Tuning a minibinder against a Rhodococcus TetR family regulator

A tryptophan is the most distinctive residue at this helical site on a TetR family transcriptional regulator from Rhodococcus. Its broad ring sits among arginines, a methionine and a histidine. All structures here are modelled, and every effect on binding comes from computation, not experiment.

Target: MEAAADLIARHGYLGVSLSDIGAAAGIVGSGIYRHFNSKGAILVELFDRVIDHLVLSAEKSVAASPDPRITLDILITGHVDFVFQRRALCKVYVREAANLPETDQMRLRWKQRHYVALWEDALCTVRPEVSPQVARILVRSAVSSIHSALNFTSTLETDAVAGVLRGAACRVLDLEPPTAPSP

Starting binder: MSEDDDREILELILAQRFADAGDFTVAQGASVDEKIASLDRVEAELARRGIDDFDELVDDLRRYVRAQ

A model of the two together, with the target as the first chain:
């Protein structure tokens, strides 16, 4: 599945066939068609797995700590790491999600809203003066700032870029910069 | 669609687990019309509680159920 995301990121959704994806994943002949009836079905499966992982990881961080500042630090760090670890897939999502079937788009958006709601709940607990409507905007802005990494390259080391992005997201949320866990 | 089904859908929506609410609703053995009626009752209950943040989402759930 990672190889499929890389192909689509490099050539665009319309430039990659279902056969090309199957070949990259090591599935020959008609084997890929037994599992998926289109490129869209493969993309939905990829996006669904990724958002489920983000949601599960976020839910674990909420359950693991009573301190919402620690929860937000884990959420920010985890989303920065996700963007760098899944760069190709993130680029494909931004570019191609609107081409997916409407019901699949709805489900993916619903899971993303659930994921973001975990950030919003933690933010409102840390900053009780922030309304839910304002929290939604601030969290969207912070996540967008992290996604800026999809649109540039840098001569800085990846860890340094990640540090800058974590700091920027914290500032968008008006949080004290977290104490970084040991590298 | 039972009162327990309506309650489960409502609880999932309140927890912002909208995909799970959709999956639960679709999975019931009721007709599409009964599923829509259940979503209508859930929306009415949200309104009675003064919770109107989810109007668009409940409309999305109706469309999702009809498309299945």
């Amino acid at each position: 599945m990672e190889a499929a995301a890389d192909l689509i990121a490099r050539h665009g959704y319309l430039g990659v066939s279902l056969s090309d994806i199957g070949a990259a994943a090591g599935i020959v002949g008609s084997g890929i068609y037994r599992h998926f009836n289109s490129k869209g079905a493969i993309l939905v499966e990829l996006f669904d797995r990724v958002i489920d992982h983000l949601v599960l990881s976020a839910e674990k961080s909420v359950a693991a700590s009573p301190d919402p500042r620690i929860t937000l630090d884990i959420l920010i760090t985890g989303h920065v790491d996700f963007v760098f670890q899944r760069r190709a897939l993130c680029k494909v999502y931004v570019r191609e999600a609107a081409n997916l079937p409407e019901t699949d788009q709805m489900r993916l958006r619903w899971k993303q809203r659930h994921y973001v709601a975990l950030w919003e709940d933690a933010l409102c607990t840390v900053r009780p003066e922030v309304s839910p409507q304002v929290a939604r905007i601030l969290v969207r802005s912070a996540v967008s700032s992290i996604h800026s990494a999809l649109n540039f390259t840098s001569t800085l080391e990846t860890d340094a870029v990640a540090g800058v992005l974590r700091g920027a997201a914290c500032r968008v949320l008006d949080l004290e910069p977290p104490t970084a866990p040991s590298p | 669609m039972s009162e327990d089904d309506d309650r489960e859908i409502l609880e999932l929506i309140l927890a912002q687990r909208f995909a799970d609410a959709g999956d639960f609703t679709v999975a019931q053995g009721a007709s599409v019309d009964e599923k829509i009626a259940s979503l209508d009752r859930v929306e009415a209950e949200l309104a009675r509680r003064g919770i109107d943040d989810f109007d668009e989402l409940v409309d999305d759930l109706r469309r999702y159920v009809r498309a299945q």

The binder has 68 residues, so higher numbers always belong to the target. Its second and fourth helices flank the target's Trp110, while a loop reaches His114 and Ala117. Each mutant is compared with the parent, meaning the best design so far.

With R63L, the binder is predicted to bind far more weakly than the parent. The binder's Arg63, in the fourth helix, rests against Met106, while the leucine mutant cannot be placed reliably on the target. Leucine normally suits a methionine neighbor, so arginine's reach or its charge, near Glu102, probably matters.

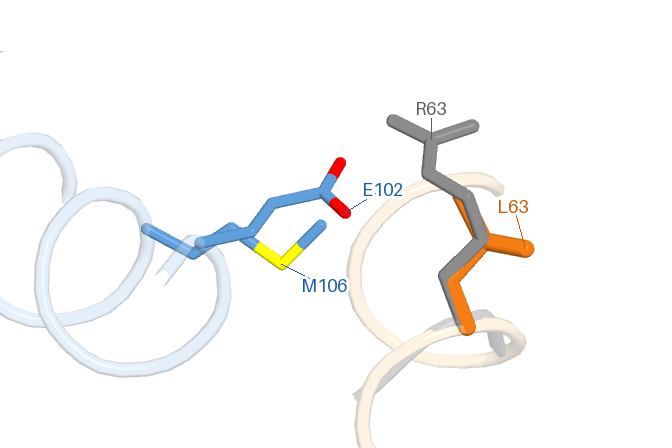
R63L overlaid on the parent's pose near Glu102 and Met106, with the old side chain gray, the new one orange and target residues blue. Throughout, dashed lines are the polar contacts of just the one model drawn; the discussion ignores those that don't recur across predictions.

As a result of Y64S, much of the predicted affinity is lost. The binder's Tyr64, also in the fourth helix, lies against Thr103, Arg107 and Trp110 and hydrogen bonds to Arg107. The mutant has no dependable bound model. Serine keeps a hydroxyl but presumably cannot fill the ring's space.

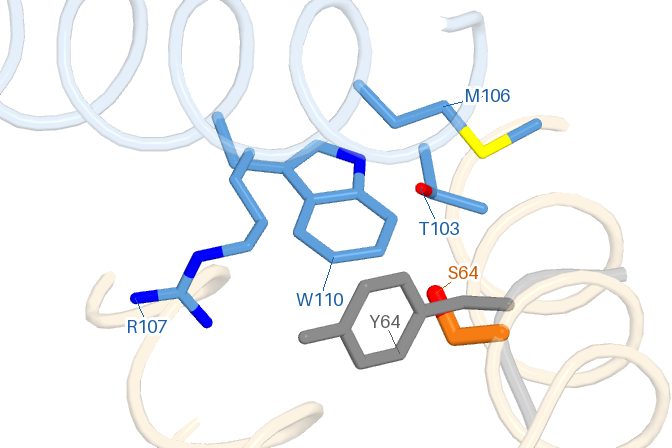
Y64S overlaid on the parent's pose beside Thr103, Met106, Arg107 and Trp110.

Assuming the binder acquires Q16N, the complex is expected to be more stable. In the binder's loop, Gln16 touches Ala117, and the shorter asparagine touches His114 as well. It may tuck in more neatly, although the binder's Arg17 loosens from His114 and its Ala19 leaves Trp110. This mutant becomes the parent.

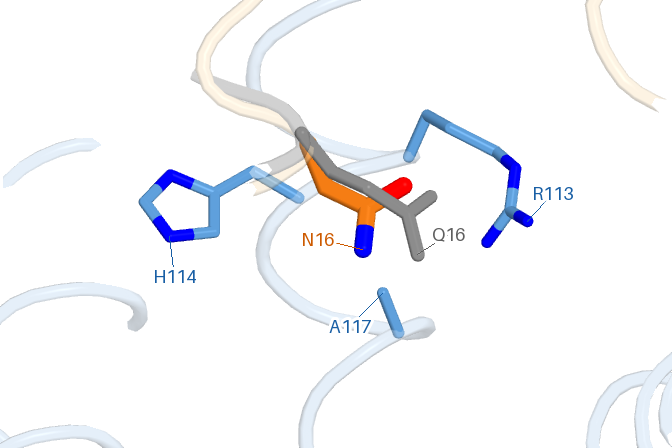
Q16N with the target's Arg113, His114 and Ala117.

Once D23N is made, the modelled grip is far looser than the parent's. Asp23, in the binder's second helix, forms a salt bridge with Arg107, and the mutant finds no convincing placement. Asparagine has nearly the same shape without the charge, which points to the charge as the essential feature.

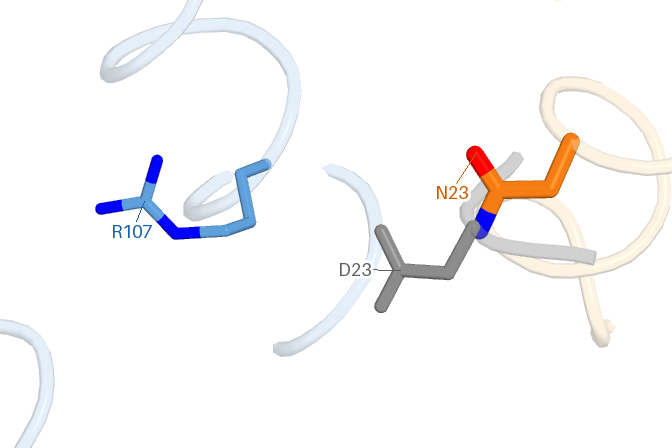
D23N beside the target's Arg107.

The R17Q mutant is predicted to bind much more weakly than the parent. Arg17 in the binder's loop only grazes His114, yet with glutamine the binding arrangement becomes uncertain. So light a contact does not explain the loss, though removing a positive charge might.

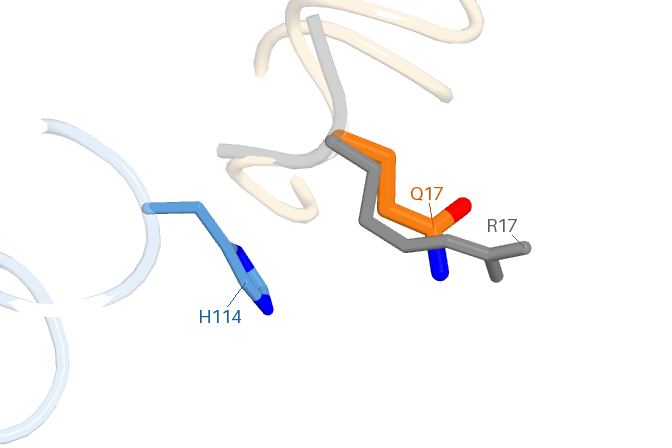
R17Q beside the target's His114.

D53I costs the binder predicted affinity. Neither aspartate nor isoleucine at this loop position holds a steady contact with the target, so the effect looks indirect. Elsewhere, the binder's Arg17 and Ala19 regain His114 and Trp110, and its Phe54 meets Arg136, but Asn16 loses His114 and Phe18 loses Arg113. These mixed shifts offer no clear cause, and Asp53 stays.

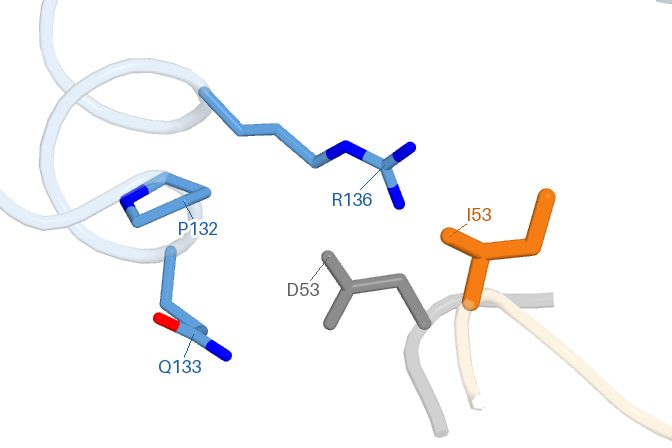
D53I with the target's Pro132, Gln133 and Arg136.

If the binder takes L57Y, the modelled complex is more stable. The parent's Leu57, in the fourth helix, leans on Arg113, whereas tyrosine settles against Trp110. An aromatic ring plausibly offers the tryptophan a broader partner than leucine can. Tyr57 is carried forward alongside Asn16.

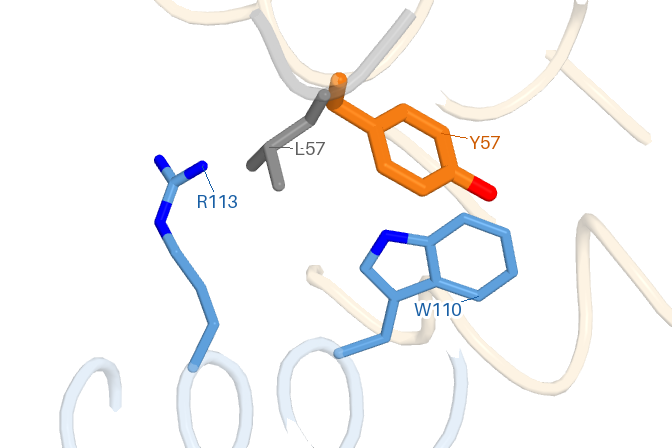
L57Y with the target's Trp110 and Arg113.

Once D60N and L61V are made together, the binder is expected to hold on far more loosely. In its fourth helix, Asp60 contacts Met106 and Trp110, and Leu61 contacts Trp110. The double mutant yields no trustworthy complex. One replacement removes a charge, and the other brings a shorter side chain less suited to a helix, so either could be responsible.

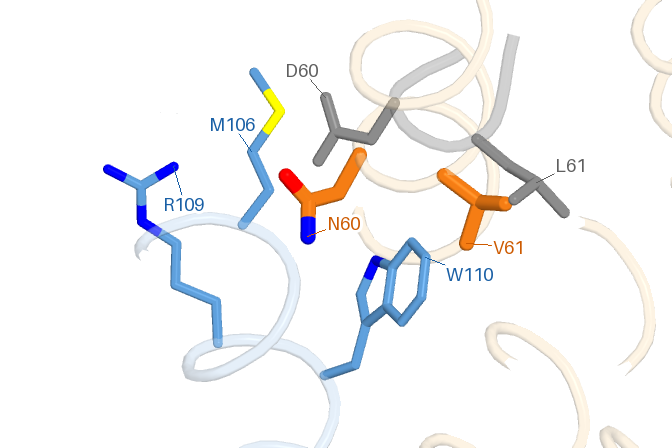
D60N and L61V with the target's Met106, Arg109 and Trp110.

The reversion N16Q is predicted to bind about as strongly as the parent. Both amides touch Ala117 from the binder's loop. Asparagine's earlier advantage does not show now that Tyr57 is present, so it may depend on the rest of the interface. The parent keeps Asn16.

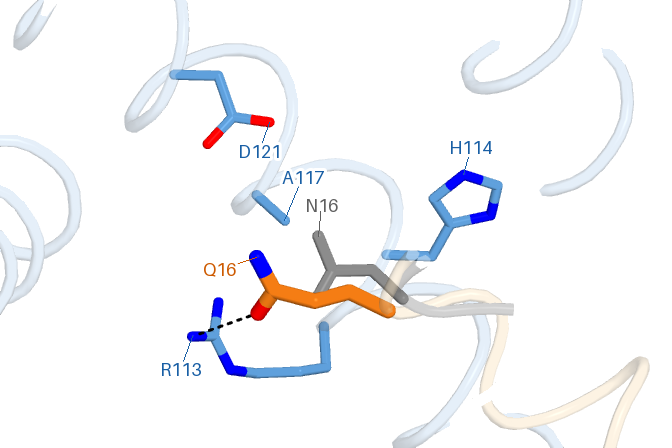
N16Q with the target's Arg113, His114, Ala117 and Asp121.

As a result of D60A, computed affinity falls steeply. The binder's Asp60 sits against Met106 and Trp110, and alanine leaves the docking unresolved. Alanine favors helices, so the likelier problem is the missing carboxylate, as charge or as bulk. Position 60 evidently matters even with Leu61 intact.

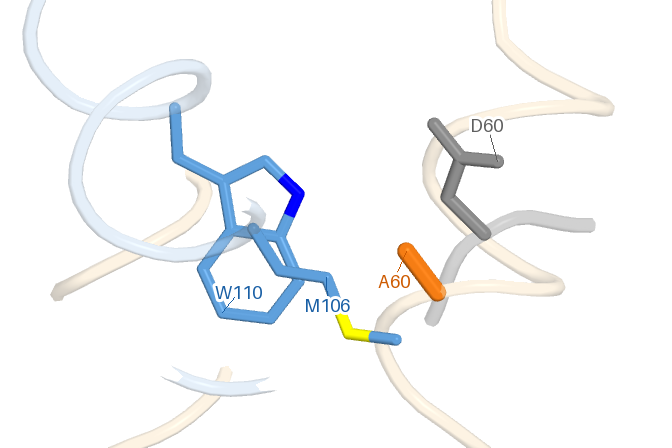
D60A with the target's Met106 and Trp110.

Assuming the binder acquires N16V, the predicted complex is much less stable. The loop's Asn16 touches Ala117, but no reliable bound structure emerges with valine. Since both amides work here, valine's lack of polarity or its branching near the backbone may be the trouble.

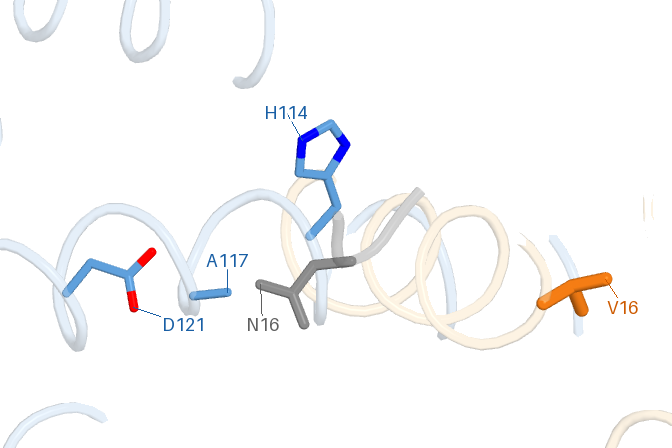
N16V overlaid on the parent's pose near His114, Ala117 and Asp121.

With R17L in place, the expected grip is far looser than the parent's. The binder's Arg17 again only brushes His114, and the leucine mutant has no settled position on the target. Polar glutamine and greasy leucine both fare badly, which suggests a need for the charge they both lack.

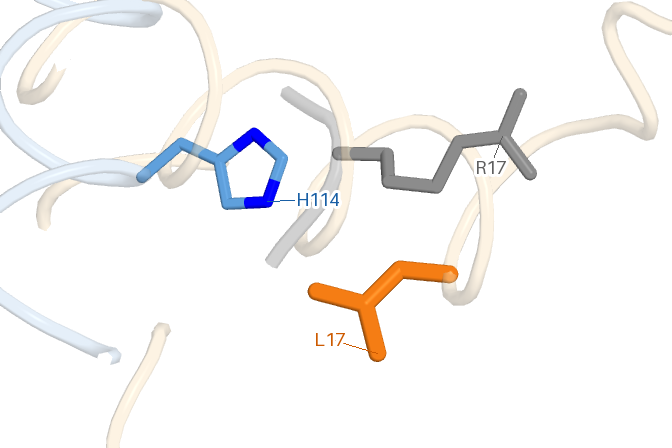
R17L overlaid on the parent's pose beside His114.

A mutant combining N16E and A67Y is predicted to bind far more weakly than the parent. The binder's Glu16 keeps the Ala117 contact and gains a salt bridge to Arg113, but lies near the like-charged Glu120. In the fourth helix, Ala67 hardly reaches Thr103, while Tyr67 lies against Glu102, Thr103 and Met106 and hydrogen bonds to Glu102. The binder's Ala19 also picks up Trp110, and Tyr57 picks up Arg113. Repulsion from Glu120 might outweigh these additions, but neither replacement is tested alone. More contacts need not make a better design.

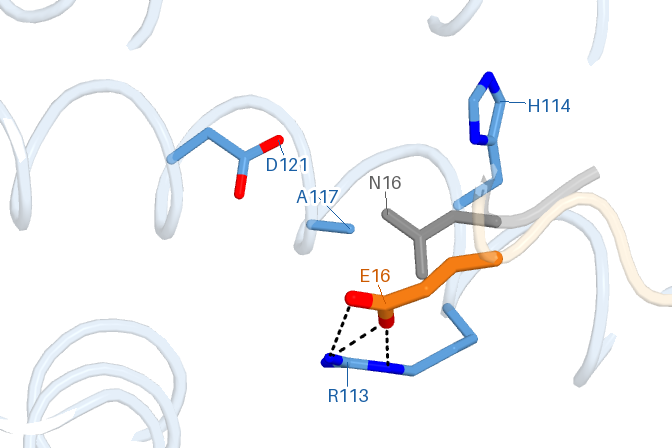
N16E with the target's Arg113, His114, Ala117 and Asp121.

As a result of F18I and D60E together, predicted affinity is gained. In the binder's second helix, Phe18 touches Trp110 and Arg113, while isoleucine keeps only Trp110. Glu60 retains aspartate's contacts with Met106 and Trp110, adding a salt bridge to Arg109 and a hydrogen bond to Trp110. Elsewhere in the binder, Arg17 meets His114, Ala19 meets Trp110 and Tyr57 meets Arg113, while Tyr64 gives up a contact with Met106. Glutamate's extra reach is an appealing explanation, but the credit belongs to the pair. Both replacements enter the parent.

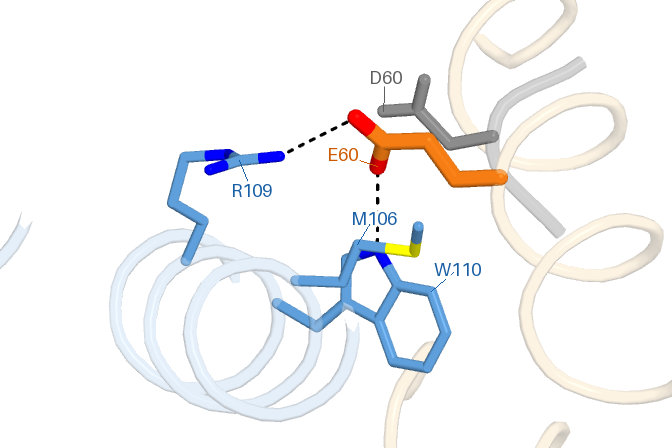
D60E with the target's Met106, Arg109 and Trp110.

Should the binder acquire Y64I, the modelled complex is far less stable. Its Tyr64 still spans Thr103, Arg107 and Trp110 and hydrogen bonds to Arg107, whereas the isoleucine mutant cannot be docked with any certainty. Taken with the serine result, this suggests that neither a hydroxyl nor hydrophobic bulk alone can stand in for tyrosine.

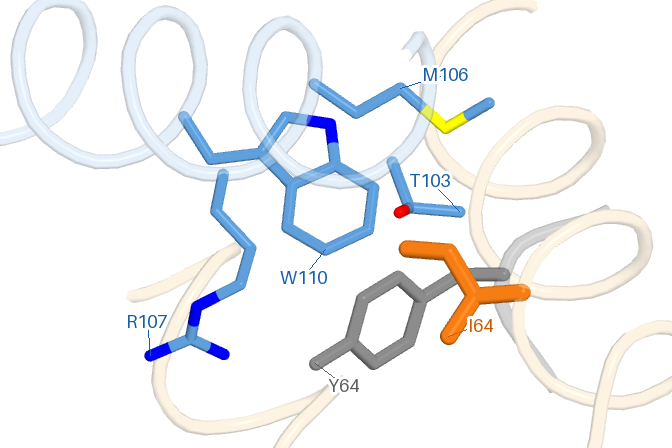
Y64I overlaid on the parent's pose beside Thr103, Met106, Arg107 and Trp110.

Once R17K is made, the binder is predicted to grip about as tightly as the parent. Lysine rests on His114 just as the binder's Arg17 does. Set against glutamine and leucine, this supports a need for a long, positive side chain. The parent keeps arginine.

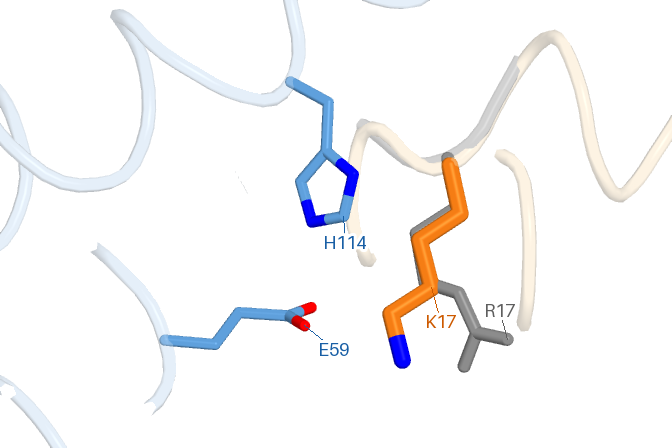
R17K with the target's Glu59 and His114.

The best design overall carries Q16N, F18I, L57Y and D60E. It is predicted to bind far better than the starting binder, with a confidently modelled interface.

Final binder: MSEDDDREILELILANRIADAGDFTVAQGASVDEKIASLDRVEAELARRGIDDFDEYVDELRRYVRAQ

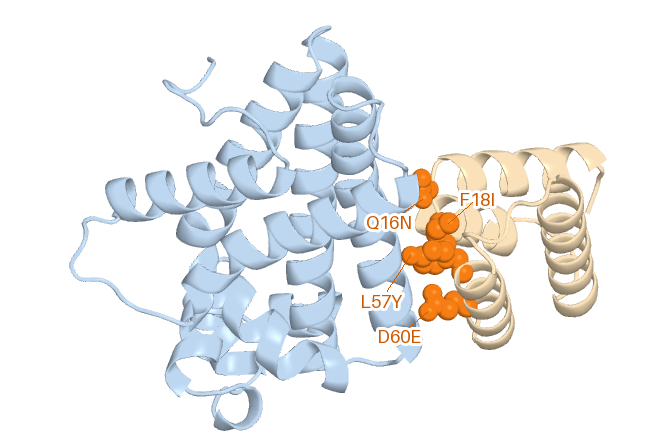
The final complex, with the target pale blue, the binder pale orange and side chains that differ from the start as orange spheres.

For this target, the predictions favor surrounding Trp110 with the binder's Ile18, Ala19, Tyr57, Leu61 and Tyr64, with Glu60 adding a hydrogen bond. Tyrosine outperforms leucine at position 57, and both serine and isoleucine at 64. Around that center, the final model pairs opposite charges: the binder's Asp23 with Arg107, Glu60 with Arg109 and Arg63 with Glu102. In the binder's loop, position 16 suits a neutral amide, with Asn16 touching Ala117 and hydrogen bonding to Arg113 in the final model, and position 17 suits arginine or lysine beside His114.

The predictions disfavor removing the charge at binder positions 17, 23, 60 or 63, giving up the ring at 64, and placing valine at 16 or isoleucine at 53. The pairs D60N with L61V and N16E with A67Y are also best avoided, although their individual effects remain unresolved.